Scientist: A lysine projects from a helix of the nitrogenase-stabilizing/protective protein NifW, our target, into the heavy chain of an antibody Fv.

The target is: MISSSPATGILDRLGKASSAEEFFSLLGVEYDPKIVNVARLHILKRMGQYLAQEKFAGAAEPEIRTRCKAMLERAYGDFVASSPIDERVFKVLKDAVSDSKKAAAFVPLSELK

The starting Fv is: VH: QVQLQESGPGLVKPSETLSLTCTVSGFSLKTSDVHWVRQAPGKGLEWLGVIYSGVFKQYNTPFTSRLTISVDTSKNQFSLKLSSVTAADTAVYYCAREEDFVLDHWGQGTLVTVSS VL: EIVLTQSPDFQSVTPKEKVTITCRASQSILTNLHWYQQKPDQSPKLLIKHASTLQSGIPSRFSGSGSGTDFTLTINSLEAEDAATYYCQQAFDLPLTFGQGTKLEIK

The predicted pose of the binder on its target:
């Protein structure tokens, strides 16, 4: 086939990301950097689980992008939502990471696989 | 019970495409995260990429233009294609299952030599 | 990209001695650090996950510690079968990376 290069789709661009933050940038999803710093690849793994339930065969690129954005937003939201107890644990982890000190790097078990 | 087995040709000519298959048993490729990792002779381990839950792919940056990973869940197969190979791609190639961000089960590996 | 630097690159050890291997990350990775053992002509085997959790089936003479940037794998009372290369690996951010390895040989 002699054709011009096809347009790079959002799934291809996400697969070439070099950081968790790049996902948020590529999809235009706002985030609290302190949450991403703690939950990083957990968020991406959760997004992957949601994407496994999607069917993209035949879908147009704008629809694929919209679904990817929605799945990242949902995955991120899973780590933002917490009980009052989980919020206290999360705050302690956030403070420890900010200081760049050794920390009890515990995330509530309900937020990890 | 969990098993992974790499297979493919042991010799590939420069500029051609290296193709490998990982056949799995004891777990589902639909819900599991599986990786390709390689090791050049006498060297350390190099992560190549992952497929999350059978659909969502991530590639190590140097390989993004040459590497494709895929899955066929009906055949329990996880595959790798690396195009435009050179001698630097000579390595033992491993597939590995991820559990909770650790690679807890590895295949035996398959040596691929890139040589004229 | 997160660089993991192991020390030492190589160590010749006597059975029953205590052995310590270190891994330093180029930035904080919290406790997202895992240790693997690779014997000659074998695939890697998971030893320690999440900095300090011993994998099922691994002898209790192996232990791990650390958080942030500095991590340690300890072998208390080395056995001859522990001659291998040891790798640390981070899963804090993409791309996943390994340390360069530490080779242990038996005197």
């Amino acid at each position: 086939m002699i054709s011009s290069s096809p347009a790079t789709g959002i799934l291809d661009r996400l697969g070439k990301a070099s950081s968790a933050e790049e996902f948020f940038s590529l999809l235009g999803v706002e985030y609290d950097p302190k949450i991403v710093n703690v939950a990083r690849l957990h968020i991406l793994k959760r997004m992957g689980q949601y994407l496994a339930q999607e069917k993209f065969a035949g879908a147009a690129e704008p629809e694929i992008r919209t679904r990817c954005k929605a799945m990242l937003e949902r995955a991120y939201g899973d780590f933002v939502a917490s009980s009052p107890i989980d919020e206290r644990v999360f705050k302690v982890l956030k403070d420890a990471v900010s200081d760049s000190k050794k920390a009890a790097a515990f995330v509530p078990l309900s937020e990890l696989k | 019970q969990v098993q992974l087995q790499e297979s493919g040709p042991g010799l590939v000519k420069p500029s051609e495409t290296l193709s490998l298959t990982c056949t799995v048993s004891g777990f589902s490729l639909k819900t599991s995260d599986v990786h390709w990792v390689r090791q050049a002779p006498g060297k350390g381990l190099e992560w190549l990429g992952v497929i999350y839950s059978g659909v969502f792919k991530q590639y190590n940056t140097p390989f993004t233009s040459r590497l494709t990973i895929s899955v066929d869940t009906s055949k329990n197969q996880f595959s790798l294609k690396l195009s435009s190979v050179t001698a630097a791609d000579t390595a033992v190639y491993y597939c590995a299952r991820e559990e909770d961000f650790v690679l807890d089960h590895w295949g035996q590996g398959t040596l691929v030599t890139v040589s004229s | 990209e997160i660089v993991l630097t192991q020390s030492p690159d190589f160590q010749s050890v006597t059975p029953k001695e205590k052995v310590t291997i270190t891994c330093r990350a180029s930035q904080s990775i919290l406790t997202n650090l895992h240790w693997y053992q690779q014997k000659p002509d074998q695939s890697p085997k998971l030893l320690i996950k999440h900095a300090s959790t011993l994998q099922s089936g691994i002898p209790s003479r192996f232990s791990g510690s650390g958080s942030g940037t500095d991590f340690t794998l300890t072998i208390n009372s080395l056995e001859a079968e522990d001659a291998a290369t040891y790798y640390c690996q981070q899963a804090f951010d993409l791309p996943l990376t390994f340390g360069q390895g530490t080779k242990l040989e038996i005197k």

With each chain numbered sequentially, what surrounds that lysine?

Colleague: Target K45 forms salt bridges with heavy D33 and E98 and lies against heavy F101. All structures and binding outcomes here are computed predictions, not measurements. Each trial mutates the parent, the best design so far.

Scientist: Does heavy Y59S + heavy D100E + light T31W + light D93W favour binding?

Colleague: It is predicted to disfavour binding, so the parent stays. Light W93 spreads over more of the target but loses the salt bridge to target R40. Heavy S59 loses the backbone hydrogen bond to target G15. Heavy E100 and light W31 find new contacts as the pose shifts, apparently without compensating.

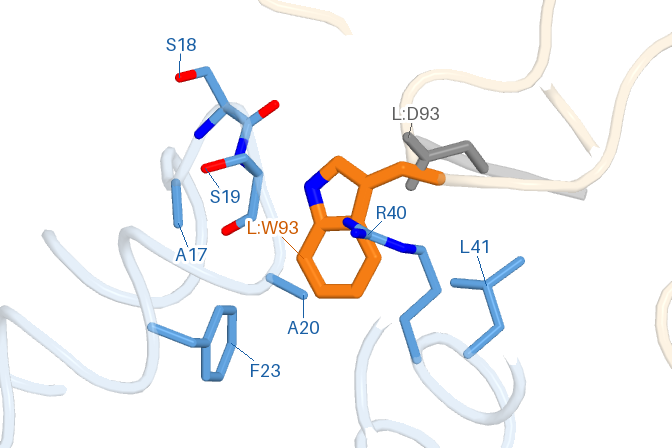
Light D93W, old side chain gray and new orange, with target A17, S18, S19, A20, F23, R40 and L41 in blue. Throughout, dashed lines are the polar contacts of just the one model drawn; the discussion ignores those that don't recur across predictions.

Scientist: Is heavy F56L + light F92Y + light D93E a stronger or weaker binder?

Colleague: Far stronger in prediction, and it becomes the parent. Heavy L56, in CDR-H2, meets the same hydrophobic patch around target F23, M47 and L51. In CDR-L3, light Y92 adds a hydrogen bond to the backbone of target N37, while light E93 keeps the salt bridge. This trial alone cannot divide the credit.

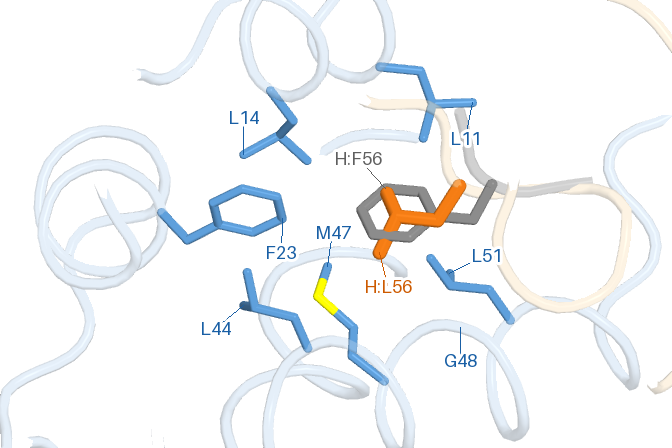
Heavy F56L with target F23, M47, G48 and L51.

Scientist: Is complex formation favoured by heavy Q58L?

Colleague: Slightly favoured, as modelled, and the mutation is kept. Leucine gives up glutamine's hydrogen bond to the backbone of target L14 and its contact with G15, but stays against F23. A nonpolar neighbour may suit that ring better.

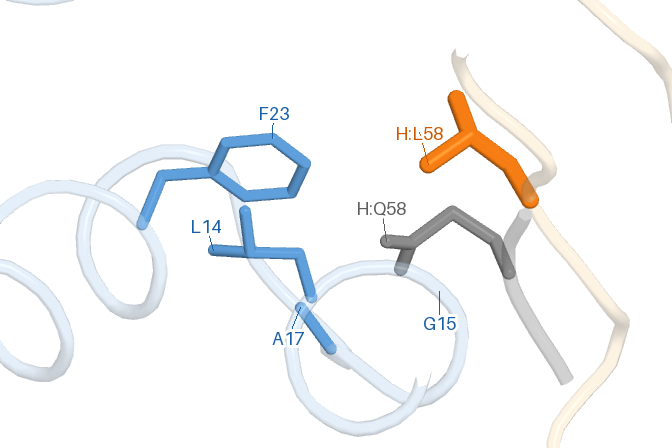
Heavy Q58L with target L14, G15, A17 and F23.

Scientist: Should heavy D100I + heavy F101N + light Y92E + light L94K enhance or reduce affinity?

Colleague: It is expected to reduce it greatly, and is dropped. Heavy F101 covers target L41, H42 and K45, whereas asparagine only hydrogen-bonds to that lysine. Light E92 loses tyrosine's hold on target N37 and R40. Heavy I100 and light K94 gain contacts in a shifted pose. Losing the aromatic rings is a plausible cause, though neither loss is isolated.

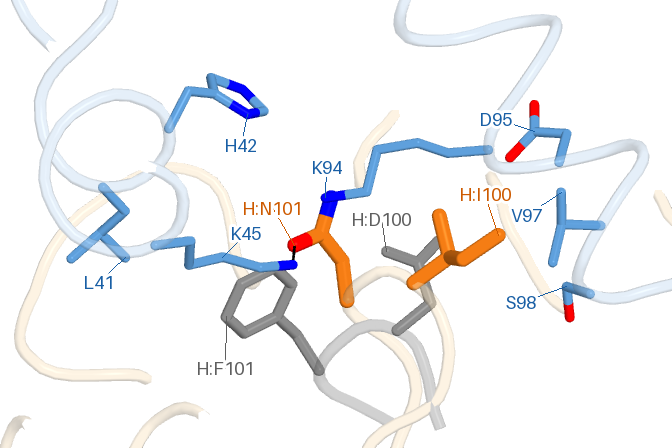
Heavy D100I + heavy F101N with target L41, H42, K45, K94, V97 and S98.

Scientist: Would light N32Y + light H50Q + light T53I help or hurt?

Colleague: Neither, by the predictions, so the parent stands. Light Y32 newly reaches target V38 and H42 without evident benefit, and the other substituted residues make no lasting contact.

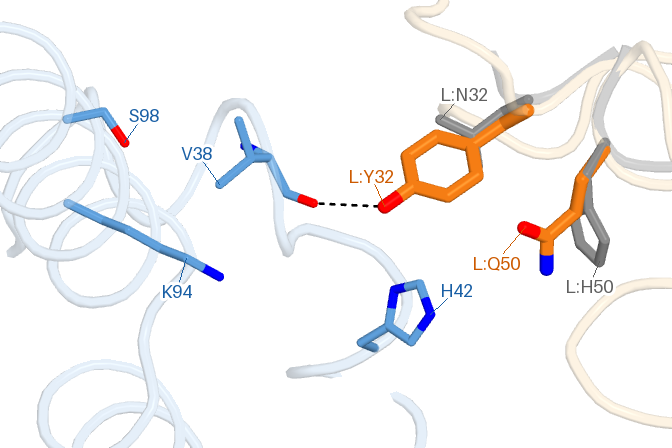
Light N32Y + light H50Q with target V38, H42, K94 and S98.

Scientist: What is your verdict on heavy V102A + light T31S + light Q55H + light A91S?

Colleague: Favourable; predicted binding rises slightly, making this the parent. Light 91 only grazes target L41, before and after, and the others have no stable contact. The pose shifts and heavy Y52 meets target L44, so the effect may be indirect.

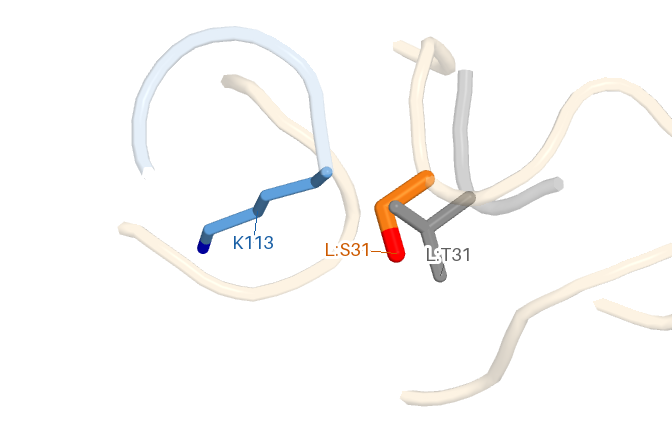
Light T31S with target K113.

Scientist: Does light E93L favour or disfavour binding?

Colleague: It disfavours predicted binding and is discarded. Leucine touches target R40 but cannot pair with its charge, and the hydrogen bond to the backbone of target A20 disappears. This lone mutation suggests those polar interactions outweigh any repulsion from nearby target E21.

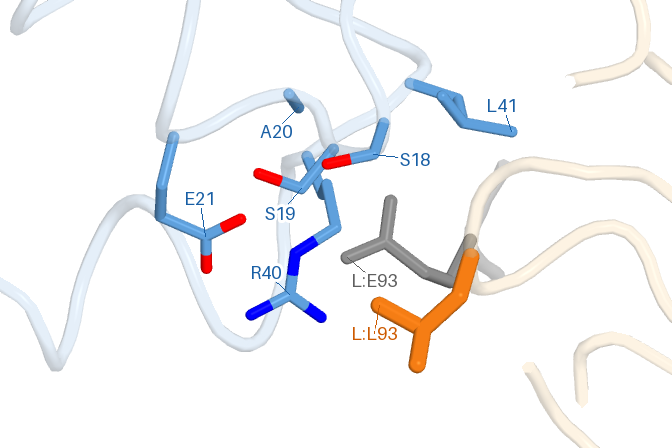
Light E93L with target S19, A20, E21 and R40.

Scientist: Is light E93D stronger or weaker than the parent?

Colleague: About on par, as computed, so glutamate stays. Aspartate keeps the bonds to target R40 and A20, suggesting that the carboxylate matters more than side-chain length.

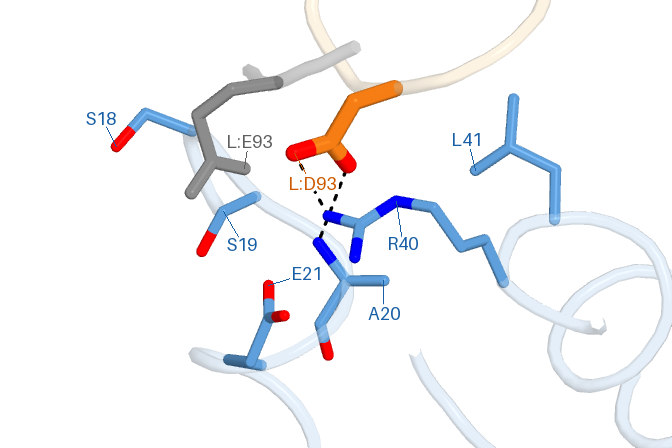
Light E93D with target S19, A20, E21 and R40.

Scientist: Is complex formation favoured by light S31T + light Y92F + light E93D?

Colleague: Formation is predicted to be unaffected, and the parent remains. Light 31 still has no firm contact, and light D93 keeps the salt bridge. Light F92 loses the hydrogen bond to target N37 but still rests against N37 and R40, so the hydroxyl looks dispensable.

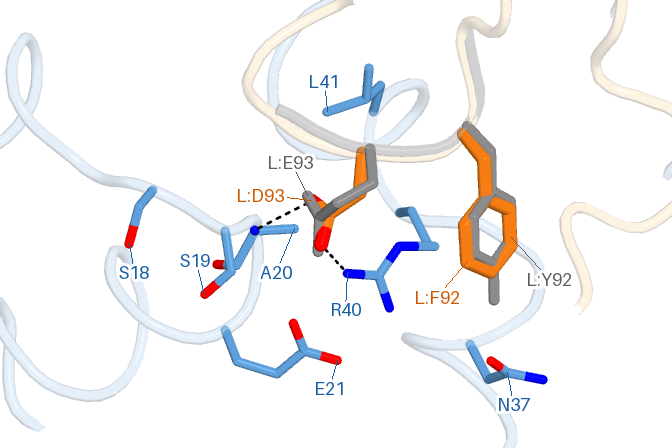
Light E93D + light Y92F with target A20, E21, N37 and R40.

Scientist: Is heavy Y52R + heavy L58V + light Y92H + light E93D affinity-enhancing or affinity-reducing?

Colleague: Expected to be neither, so it is not adopted. Heavy R52 loses target L44 and brings positive charge near K45, while light H92 loses target N37. Heavy V58 retains target F23, and light D93 its salt bridge. A new salt bridge between heavy D100 and target R88 may offset the losses.

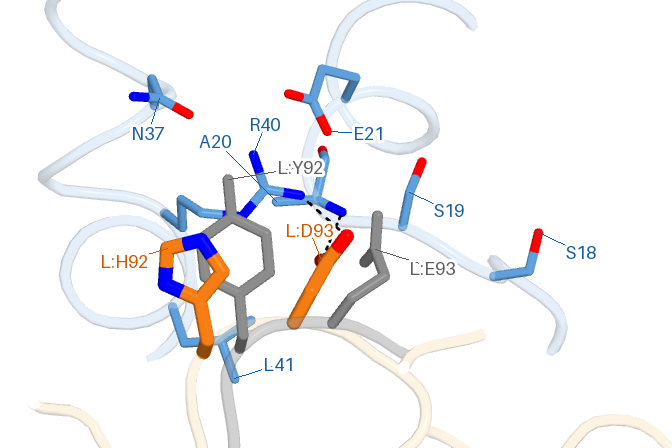
Light E93D + light Y92H with target A20, E21, N37 and R40.

Scientist: Would heavy V34L help or hurt the interaction?

Colleague: Neither, really, in the model, so valine stays. Neither side chain engages the target consistently from this CDR-H1 position.

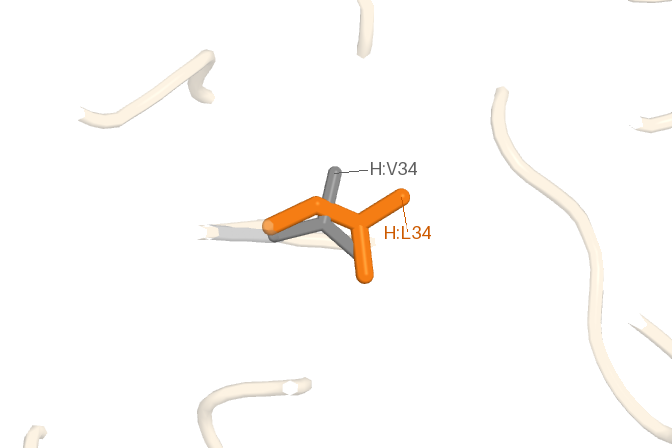
Heavy V34L, with no target residue near enough to draw.

Scientist: What verdict would you give heavy D33L + heavy L58Y + heavy F101S + light Y92L?

Colleague: Unfavourable; predicted binding falls steeply, and the parent is retained. The complex is too uncertain for its contacts to be read. Chemically, the mutations remove an acid and a ring from beside target K45, take a ring from beside R40, and add bulk near F23. Any of these could contribute.

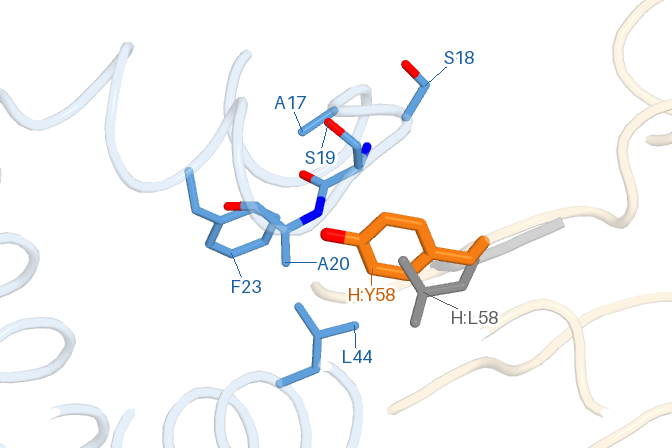
Heavy L58Y, with the old binder laid onto the new pose, and target A17, S18, S19, A20, F23 and L44.

Scientist: Does heavy D33Y + heavy S53T + heavy V55W + light L94T favour binding?

Colleague: It is computed to disfavour binding and is set aside. Heavy Y33 trades the salt bridge with target K45 for hydrogen bonds elsewhere. Heavy T53 settles against target G48 and A52, heavy W55 leaves target L51 and A52 for other neighbours, and light T94 loses target S18 and L41. The new contacts seem not to replace the lost charge pairing and hydrophobic fit.

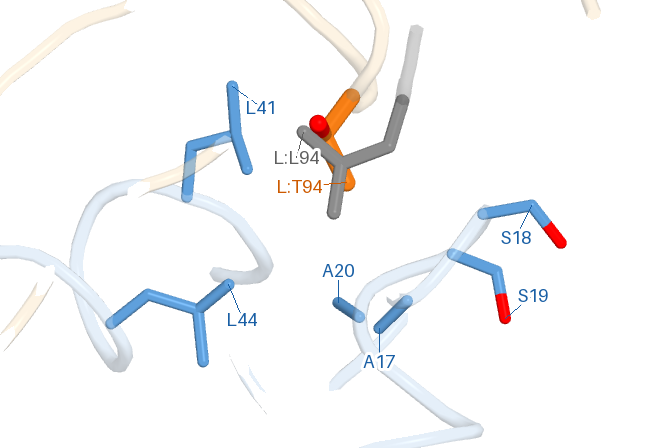
Light L94T with target S18, S19, L41 and L44.

Scientist: Is heavy L56F stronger or weaker than the parent?

Colleague: Weaker, by prediction, so leucine stays. Phenylalanine keeps target F23, G48 and L51 and adds M47, yet heavy Y52 loses target L44 and light Y92 loses its backbone hydrogen bond to target R40. The smaller leucine probably lets the whole interface seat better, which fits the earlier gain involving heavy F56L.

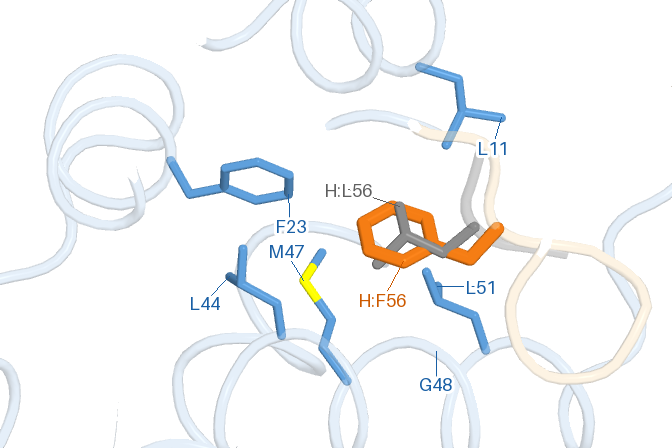
Heavy L56F with target F23, L44, M47, G48 and L51.

Scientist: Is complex formation favoured or disfavoured by heavy E98D + light S31K + light S91A?

Colleague: Neither, as modelled, and the parent is unchanged. Heavy D98 preserves the salt bridge to target K45, so a shorter acid appears adequate. Light K31 reaches target K113, and light 91 still only brushes target L41.

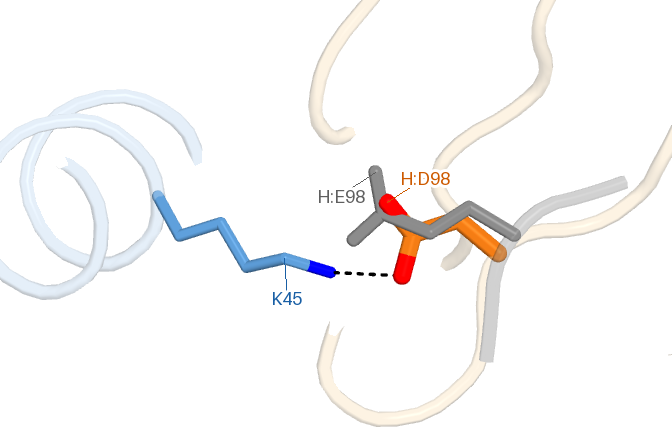
Heavy E98D with target K45.

Scientist: Which design is best overall?

Colleague: The one carrying heavy F56L + Q58L + V102A and light T31S + Q55H + A91S + F92Y + D93E. It is predicted to bind far better than the start, with a confidently modelled interface.

Its sequence is: VH: QVQLQESGPGLVKPSETLSLTCTVSGFSLKTSDVHWVRQAPGKGLEWLGVIYSGVLKLYNTPFTSRLTISVDTSKNQFSLKLSSVTAADTAVYYCAREEDFALDHWGQGTLVTVSS VL: EIVLTQSPDFQSVTPKEKVTITCRASQSILSNLHWYQQKPDQSPKLLIKHASTLHSGIPSRFSGSGSGTDFTLTINSLEAEDAATYYCQQSYELPLTFGQGTKLEIK

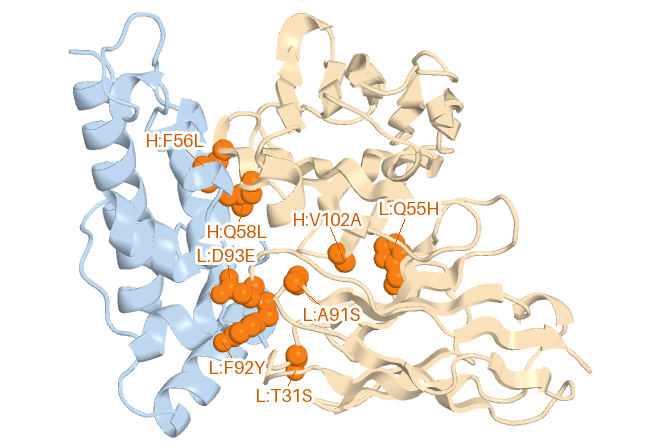
The final complex, target pale blue and binder pale orange, with side chains that differ from the start as orange spheres.

Scientist: What does this target want from a binder?

Colleague: The predictions favour leucine at heavy 56 against target F23 and L51, and more mildly at heavy 58. They favour an acid of either length at light 93, facing target R40. Single mutations support those choices.

Combined mutations suggest keeping acids at heavy 33 and 98 around target K45, rings at heavy 101 and light 92, and leucine at light 94 against target L41. The predictions argue against phenylalanine at heavy 56, hydrophobic replacements at light 93, and giving up a salt bridge for a bulky side chain that merely touches more surface.